The binder covers a patch of ferrous iron transport protein A, from a Desulfurococcaceae archaeon, where an exposed strand edge runs beside helices bearing hydrophobic and positively charged side chains.

Target sequence: MAALSEVGPGESVEVVEVAAGRGLKARLEQLGIFPGSLVEVLVNNGGHVLIRARGAVISLSRGIASKIFVRRVQQERPAVEGLSSAEHRP

Starting sequence of the 94-residue minibinder: MIIYLVKVFFKDKKGKERKINMIFRALEKTDNEADLEVIVEYEGKKAIAFYFVKFKSEDELLDKVVEIMREEFKKAAGPDIGIDGMIIVIKKEQ

Backbone model:
């Protein structure tokens, strides 16, 4: 689990936690940033992180991005998501 | 919640008078930190950015808003365009 501020460009990650007060958390949720959602990091220049969430492009300063915790979703093998069907394993 | 309504006046590259509207919302605020959302509206487009700022007073918070406004202005109007003037209206909503 890492802060979004630490994620390099070109990565897609799953949001695990938004460690923010009610107002910021609610606004980010409206934009598609909430636990379980996927975001793509487009740019990370150290001071700002540009992400795509639910199709919208949003700029986050480092201080904001550091409040959003994520994990890599690359688990690979098409345990097709949602599919669990999964028939599955390798 | 503190809201800053900002209008920025300038001339574009062709010399035409233009304005950019920006809305800053302090989504979270303590005595010394705030999470700001800024929405910049220009030419029918909206850009959304979020900033974390630290400050020691409301006067300093306003300074941070102006600093962010200048950064966002450069993105919207271009890096070589100067600001002719601005109006900031501060609202406090409960």
């Amino acid at each position: 689990m890492a802060a979004l501020s630490e994620v390099g460009p070109g990565e897609s990650v799953e949001v695990v936690e938004v460690a923010a007060g009610r107002g910021l958390k609610a606004r980010l949720e409206q934009l598609g940033i909430f636990p379980g959602s996927l975001v793509e990091v487009l740019v990370n220049n150290g001071g700002h992180v540009l992400i795509r969430a639910r199709g919208a492009v949003i700029s986050l300063s480092r201080g904001i991005a550091s409040k959003i915790f994520v994990r890599r979703v690359q688990q690979e093998r098409p345990a097709v998501e949602g599919l669990s069907s999964a028939e599955h394993r390798p | 919640m503190i809201i800053y309504l900002v209008k920025v006046f300038f001339k574009d590259k062709k010399g035409k008078e233009r304005k950019i509207n920006m809305i800053f919302r302090a989504l979270e605020k303590t005595d010394n930190e705030a999470d700001l959302e800024v929405i910049v509206e220009y030419e029918g487009k909206k850009a959304i950015a979020f900033y974390f700022v630290k400050f020691k007073s409301e006067d300093e918070l306003l300074d941070k808003v102006v600093e962010i406004m200048r950064e966002e202005f450069k993105k919207a109007a271009g890096p070589d365009i100067g600001i002719d003037g601005m109006i900031i209206v501060i609202k406090k909503e409960q």

All structures here are modeled, and every change in binding is an estimate that no experiment has checked. Each mutant is built from and compared with the current lead, the best design so far, beginning with the starting sequence. Mutations are always in the binder.

## Arginine at 39

What does I39R, in the binder's third strand, do?

It is predicted to diminish binding sharply. The isoleucine only grazes target R27, whereas arginine puts a positive charge beside it. Binder R25 also comes near R27, and binder E37 stops packing against it, so charge repulsion is a likely cause.

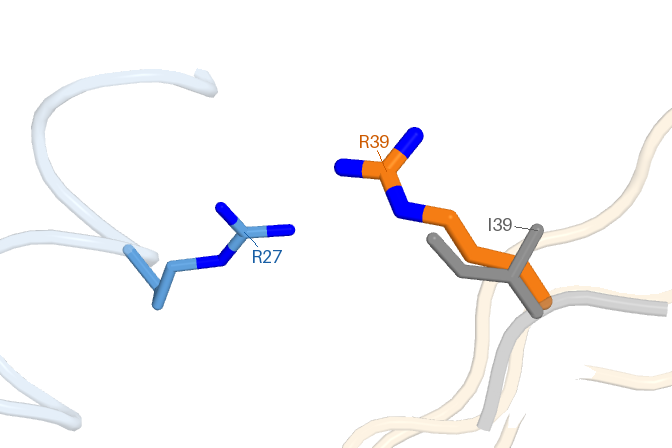
I39R beside target R27, with the old side chain in gray, the new in orange and target residues in blue. Here and below, any dashes link polar atoms that lie close in one sampled model; the text follows the consensus of the predictions, so the two can differ.

## Positions 39, 47 and 77

How does I39V+A47S+A77V, spanning the third and fourth strands and first helix, fare?

Computed binding is essentially unchanged, and the current lead stays. None of the new side chains holds a contact with the target. Losing the light touch of binder I39 on target R27, and the packing of binder F52 against target K67, appears to cost little.

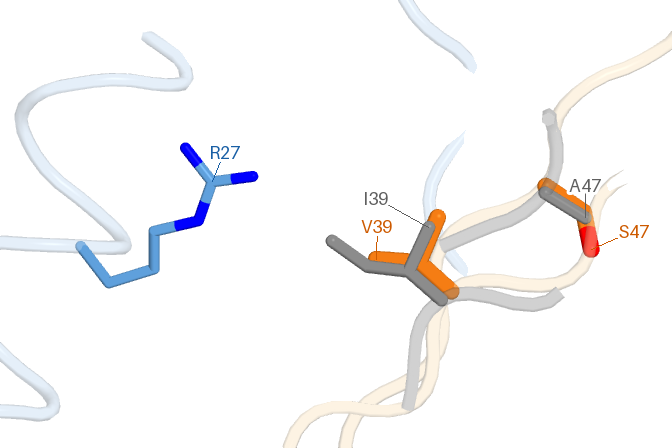
I39V and A47S, shown with target R27.

## Threonine at 49

What happens with A49T, in the fourth strand?

Computed binding goes down. This strand pairs with the target's strand edge, and both alanine and threonine rest against target S59. The contacts do not explain the loss, though the branched side chain may fit less comfortably.

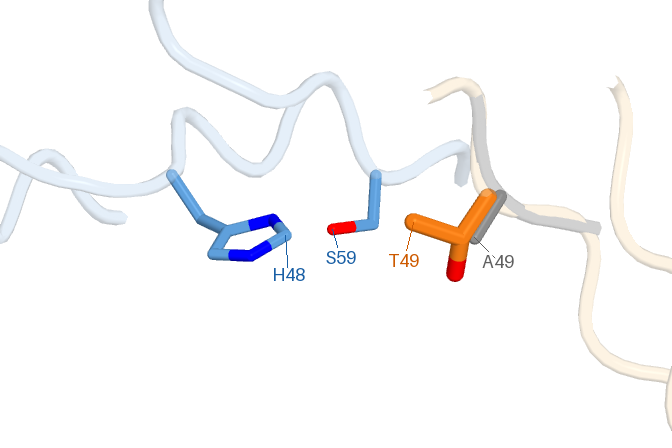
A49T with target H48 and S59.

## Leucine at 49

What about A49L, a hydrophobic replacement at the same site?

This too is predicted to diminish binding. Leucine meets target S59 as alanine does and finds no new partner. Since both polar and hydrophobic enlargements lose ground, the position seems to prefer a small residue, and A49 stays.

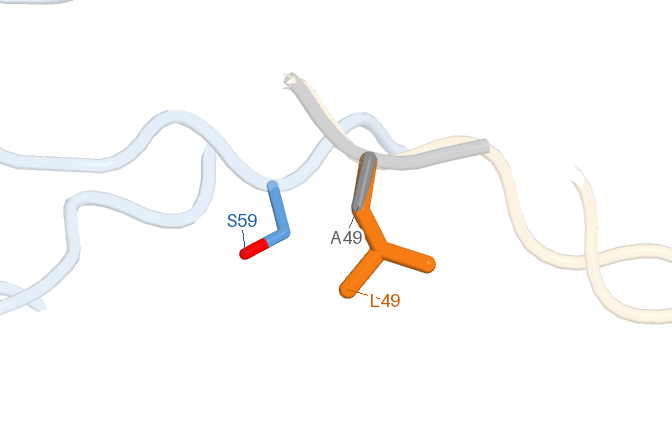
A49L beside target S59.

## Threonine at 35

What follows when D35T removes a charge from the third strand?

Computed binding falls steeply. Aspartate lies against target L24 and I64 and forms a salt bridge with target K67. The mutant has no reliably modeled placement on the target, so its contacts are unknown, but the result suggests that the aspartate anchors the interface.

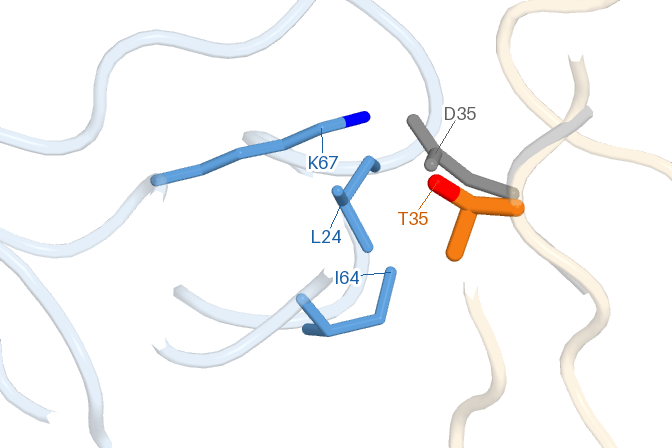
D35T laid onto the earlier design's pose, with target L24, I64 and K67.

## Glutamate at 35

How does D35E, which lengthens the acid, compare?

It is predicted to diminish binding, so D35 remains. Glutamate keeps the aspartate's partners and adds a hydrogen bond to the backbone of target G21, but binder E28 loses its bond to the backbone of target L24. The extra reach may disturb that neighboring interaction.

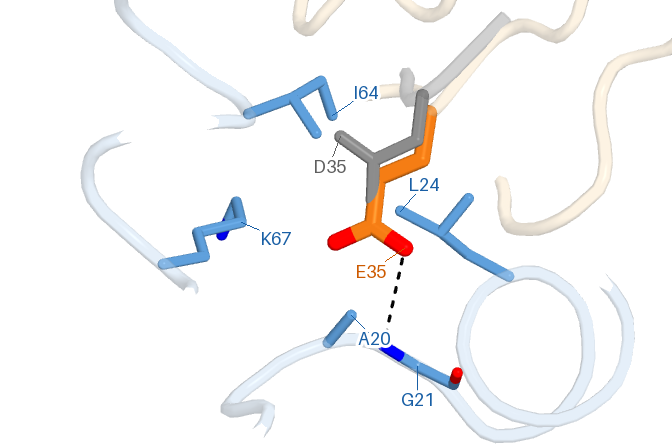
D35E among target A20, G21, L24, I64 and K67.

## Positions 27, 28 and 49

What does L27Q+E28F+A49L do across the second strand, the following loop and the fourth strand?

Computed binding goes down, and the mutant is set aside. The binder sits differently, with none of these positions in steady contact. Lost are the packing of L27 against target L24 and R27, the hydrogen bonds from E28 to the target backbone, and the contact of A49 with target S59. Phenylalanine cannot replace those hydrogen bonds, though no single mutation can be blamed for the shift.

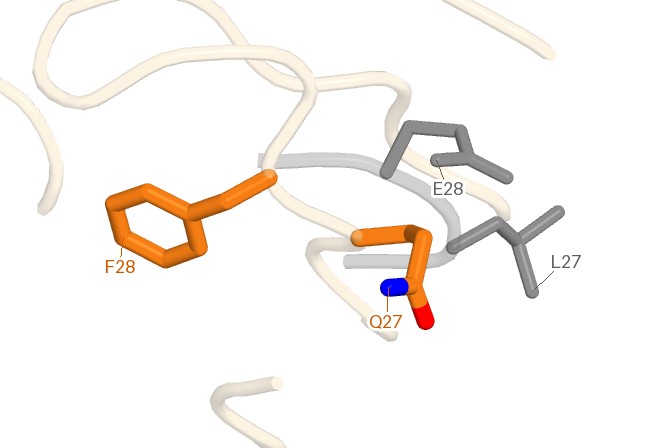
E28F and L27Q, with the old binder laid onto the new pose and no target residue near enough to draw.

## Aspartate at 28

What is the effect of shortening the loop's acid with E28D?

It is predicted to boost binding, and this mutant becomes the current lead. Aspartate keeps the hydrogen bonds to the backbone of target R22, G23 and L24, at the start of a helix, where free amide groups welcome a negative charge. Binder D28 and L27 both gain packing against target G23, suggesting a snugger fit.

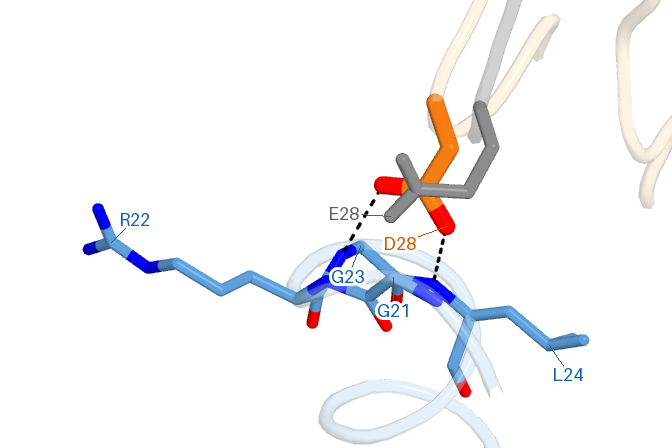
E28D with target G21, R22, G23 and L24.

## Positions 37, 39 and 82

How does E37D+I39V+G82P, in the third strand and a loop, perform?

Computed binding goes up, and all three mutations are carried forward. D37 keeps the packing and salt bridge with target R27, V39 still only brushes that arginine, and position 82 has no lasting target contact. A shorter acid or a stiffer loop could help, but the contacts do not reveal the cause.

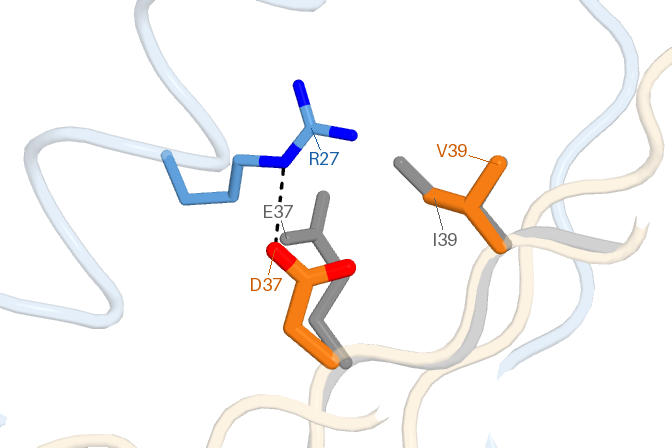
E37D and I39V near target R27.

## Phenylalanine at 27

What comes of placing a ring in the second strand with L27F?

A large drop in binding is predicted. Phenylalanine touches target G23, L24 and R27 just as leucine does. However, binder D37 no longer packs against R27, and binder R25 brings its like charge close. The ring may crowd the arrangement around the target arginine, and L27 stays.

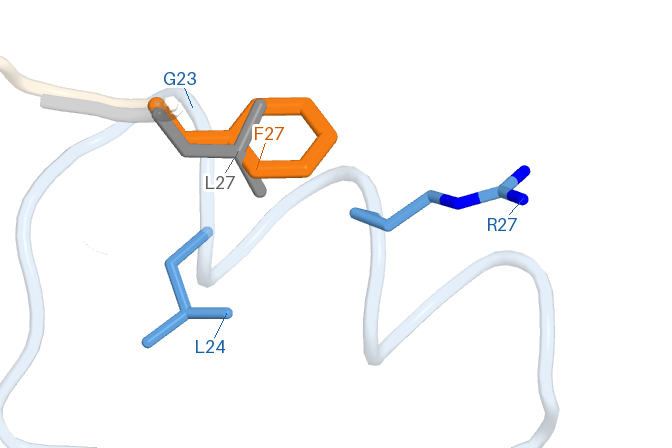
L27F with target G23, L24 and R27.

## Positions 3, 50, 51 and 56

What does I3V+F50L+Y51E+K56S bring?

It is predicted to boost binding, and the whole set enters the current lead. In the fourth strand, L50 keeps the backbone hydrogen bonds to target S59 and S61 and the packing against L24, L28, L60 and I64, while giving up R27, L31 and I58. Binder E51 adds a hydrogen bond to target H48, which tyrosine only leans on. Positions 3, in the first strand, and 56, in a loop, make no steady target contact. The gain belongs to the combination.

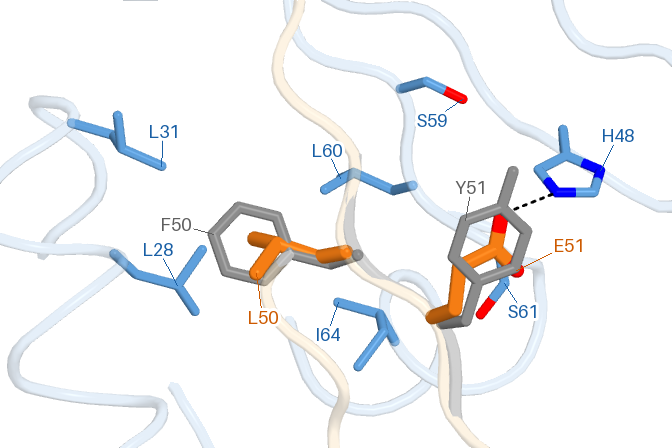
F50L and Y51E with target L28, L31, H48, S59, L60, S61 and I64.

## Glutamate at 37

What if D37E restores the third strand's original acid?

Computed binding goes down sharply, so D37 is retained. Both acids pack against target R27 and form a salt bridge with it, although binder L50 now loses target L28. The contacts explain little, but this isolated change shows that side-chain length matters in the current lead.

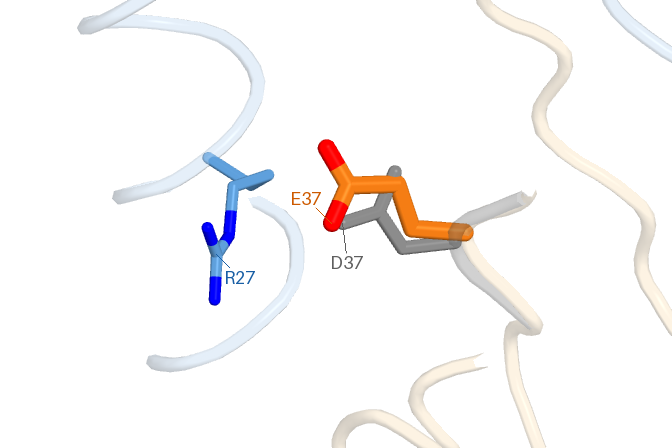
D37E beside target R27.

## Valine at 48

How does trimming the fourth strand with I48V play out?

Predicted binding holds about level, and I48 stays. Valine keeps the packing against target L31 and the backbone hydrogen bond with target S59. It no longer reaches target I58, a contact that seems dispensable.

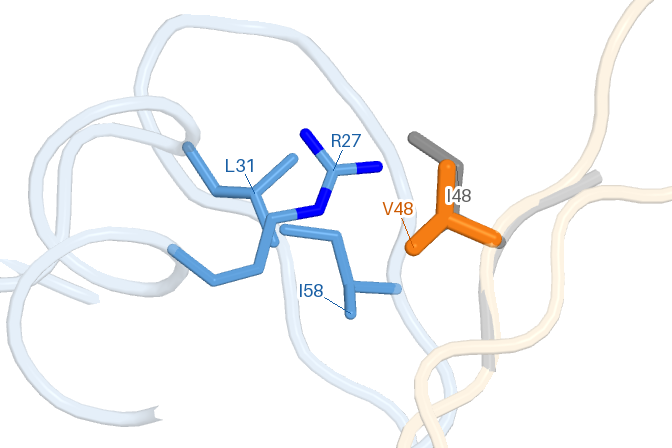
I48V with target R27, L31 and I58.

## Positions 23, 46 and 51

What results from I23T+K46E+E51Y, in the second and fourth strands?

Computed binding barely moves, and the mutations are not adopted. Positions 23 and 46 have no steady target partner before or after. Tyrosine gives up the hydrogen bond to target H48 but packs against both H48 and S61. Position 51 appears to accept either residue, unless the other mutations mask a difference.

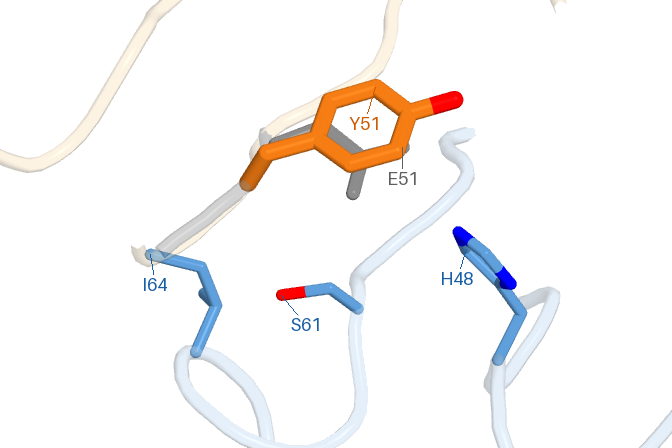
E51Y with target H48, S61 and I64.

## Positions 28, 37, 39 and 48

How does D28T+D37Q+V39Q+I48Y, across the loop and the third and fourth strands, turn out?

It is predicted to diminish binding greatly. The binder adopts another pose in which none of these residues holds onto the target. Gone are the bonds from D28 to the target helix, the salt bridge from D37 to target R27, and the pairing of I48 with target S59. Removing several anchors together probably explains the loss.

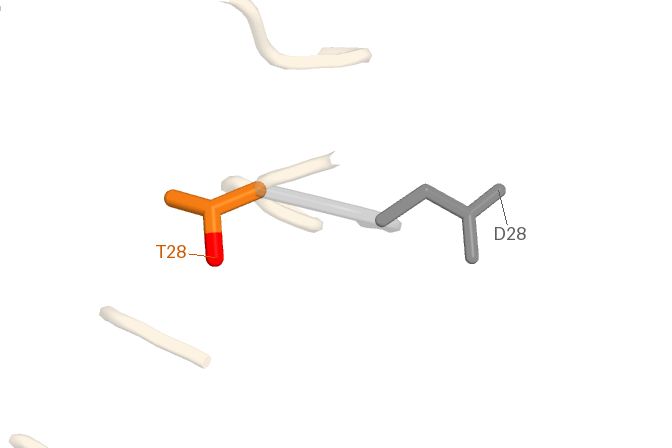
D28T, with the old binder laid onto the new pose and no target residue within drawing range.

## Asparagine at 87

What does the polar swap I87N do in the fifth strand?

Computed binding goes up, and N87 joins the current lead. Neither residue makes a steady contact with the target, so the contacts leave this gain unexplained. An indirect effect through the binder's own sheet is possible.

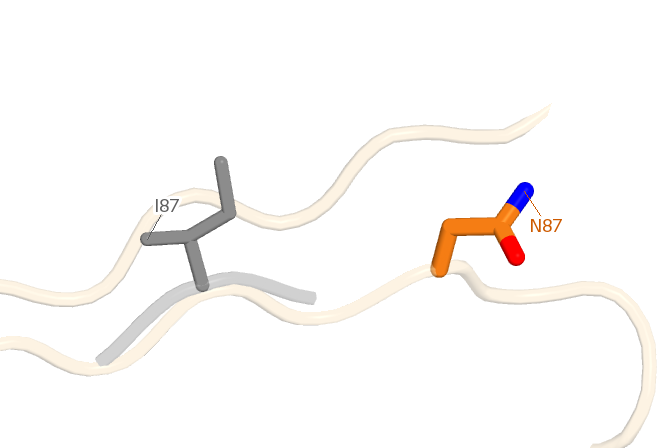
I87N, with the old binder laid onto the new pose and no target residue close enough to show.

## Tyrosine at 50

How does L50Y, an aromatic residue in the fourth strand, compare?

It is predicted to diminish binding, and L50 stays. Tyrosine keeps leucine's contacts and also reaches target R27, L31 and I58, while binder R25 comes close to R27. That repulsion, or a hydroxyl placed among hydrophobic residues, may outweigh the broader packing.

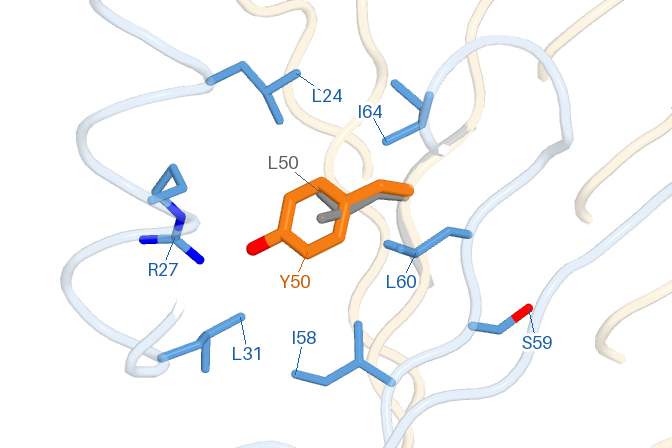
L50Y among target L24, R27, L31, I58, S59, L60 and I64.

## Glutamate at 27

What happens when L27E adds an acid to the second strand?

Computed binding drops a long way. Leucine packs against target G23 and R27, whereas glutamate keeps only G23 and forms no salt bridge with the arginine. Binder L50 also trades target L24 for I58. Together with L27F, this suggests that the site suits a hydrophobic side chain of moderate size.

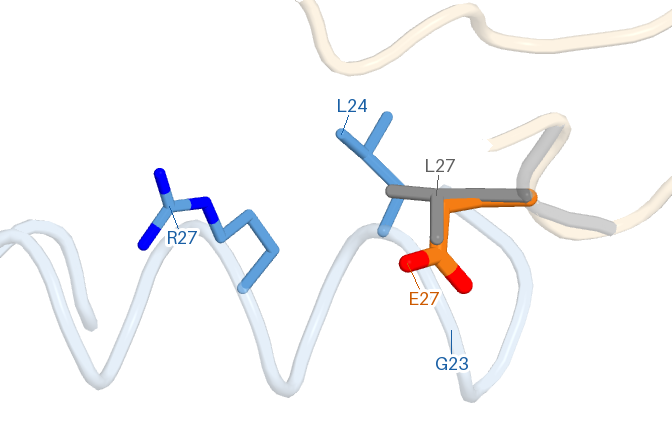
L27E with target G23, L24 and R27.

## Tyrosine at 37

What does D37Y do in the third strand?

The mutation is predicted to diminish binding. Tyrosine still packs against target R27 but cannot form the salt bridge, and binder R25 draws near that arginine. Lost charge may contribute, yet glutamate keeps the charge and also loses ground, so aspartate's compactness probably matters too.

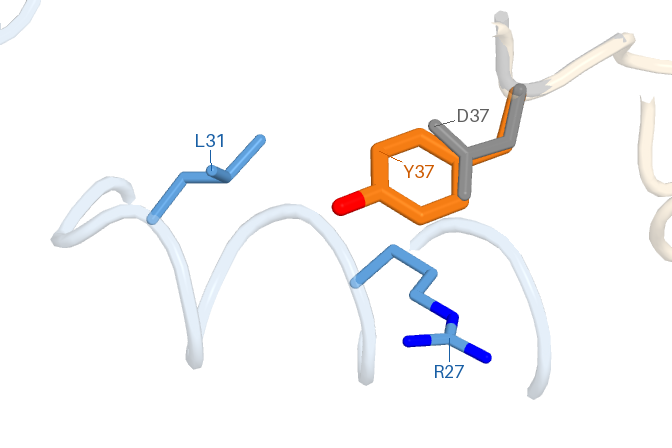
D37Y with target R27 and L31.

## The resulting design

The best design overall is the I87N mutant, whose computed binding is far above the start's and whose interface is confidently modeled. It carries I3V+E28D+E37D+I39V+F50L+Y51E+K56S+G82P+I87N.

Final sequence: MIVYLVKVFFKDKKGKERKINMIFRALDKTDNEADLDVVVEYEGKKAIALEFVKFSSEDELLDKVVEIMREEFKKAAGPDIPIDGMNIVIKKEQ

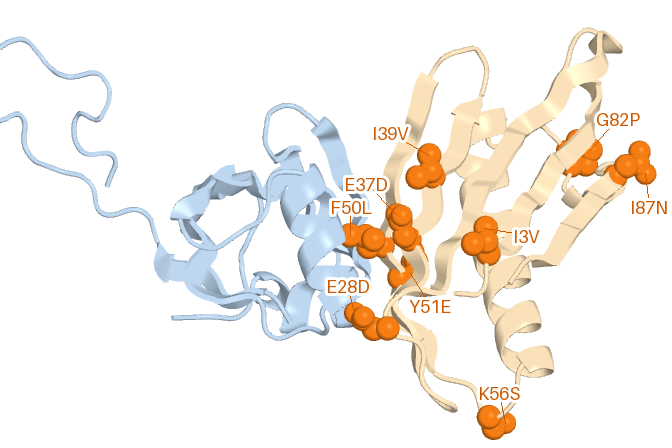
The final complex, with the target in pale blue, the binder in pale orange and side chains that differ from the start as orange spheres.

## What does this target want from a binder?

The predictions favor a binder strand whose backbone, at positions 48, 50 and 52, bonds to target S59 and S61. Along it, they favor isoleucine or valine at 48 against target L31, a small residue at 49, and leucine over tyrosine at 50, amid target L24, L28, L60 and I64. Position 51 seems to take glutamate or tyrosine beside target H48. Binder F52, never varied, covers target G63 and I64.

Around that strand, the models prefer short acids: D28 at the start of the target helix, D35 against target K67, and D37 against target R27. Glutamate does worse at each. Leucine at binder position 27 is preferred to a ring or an acid.

The predictions argue against extra bulk at 27 or 49, removing several anchors at once, and positive charge near target R27, whether introduced at position 39 or brought in by binder R25.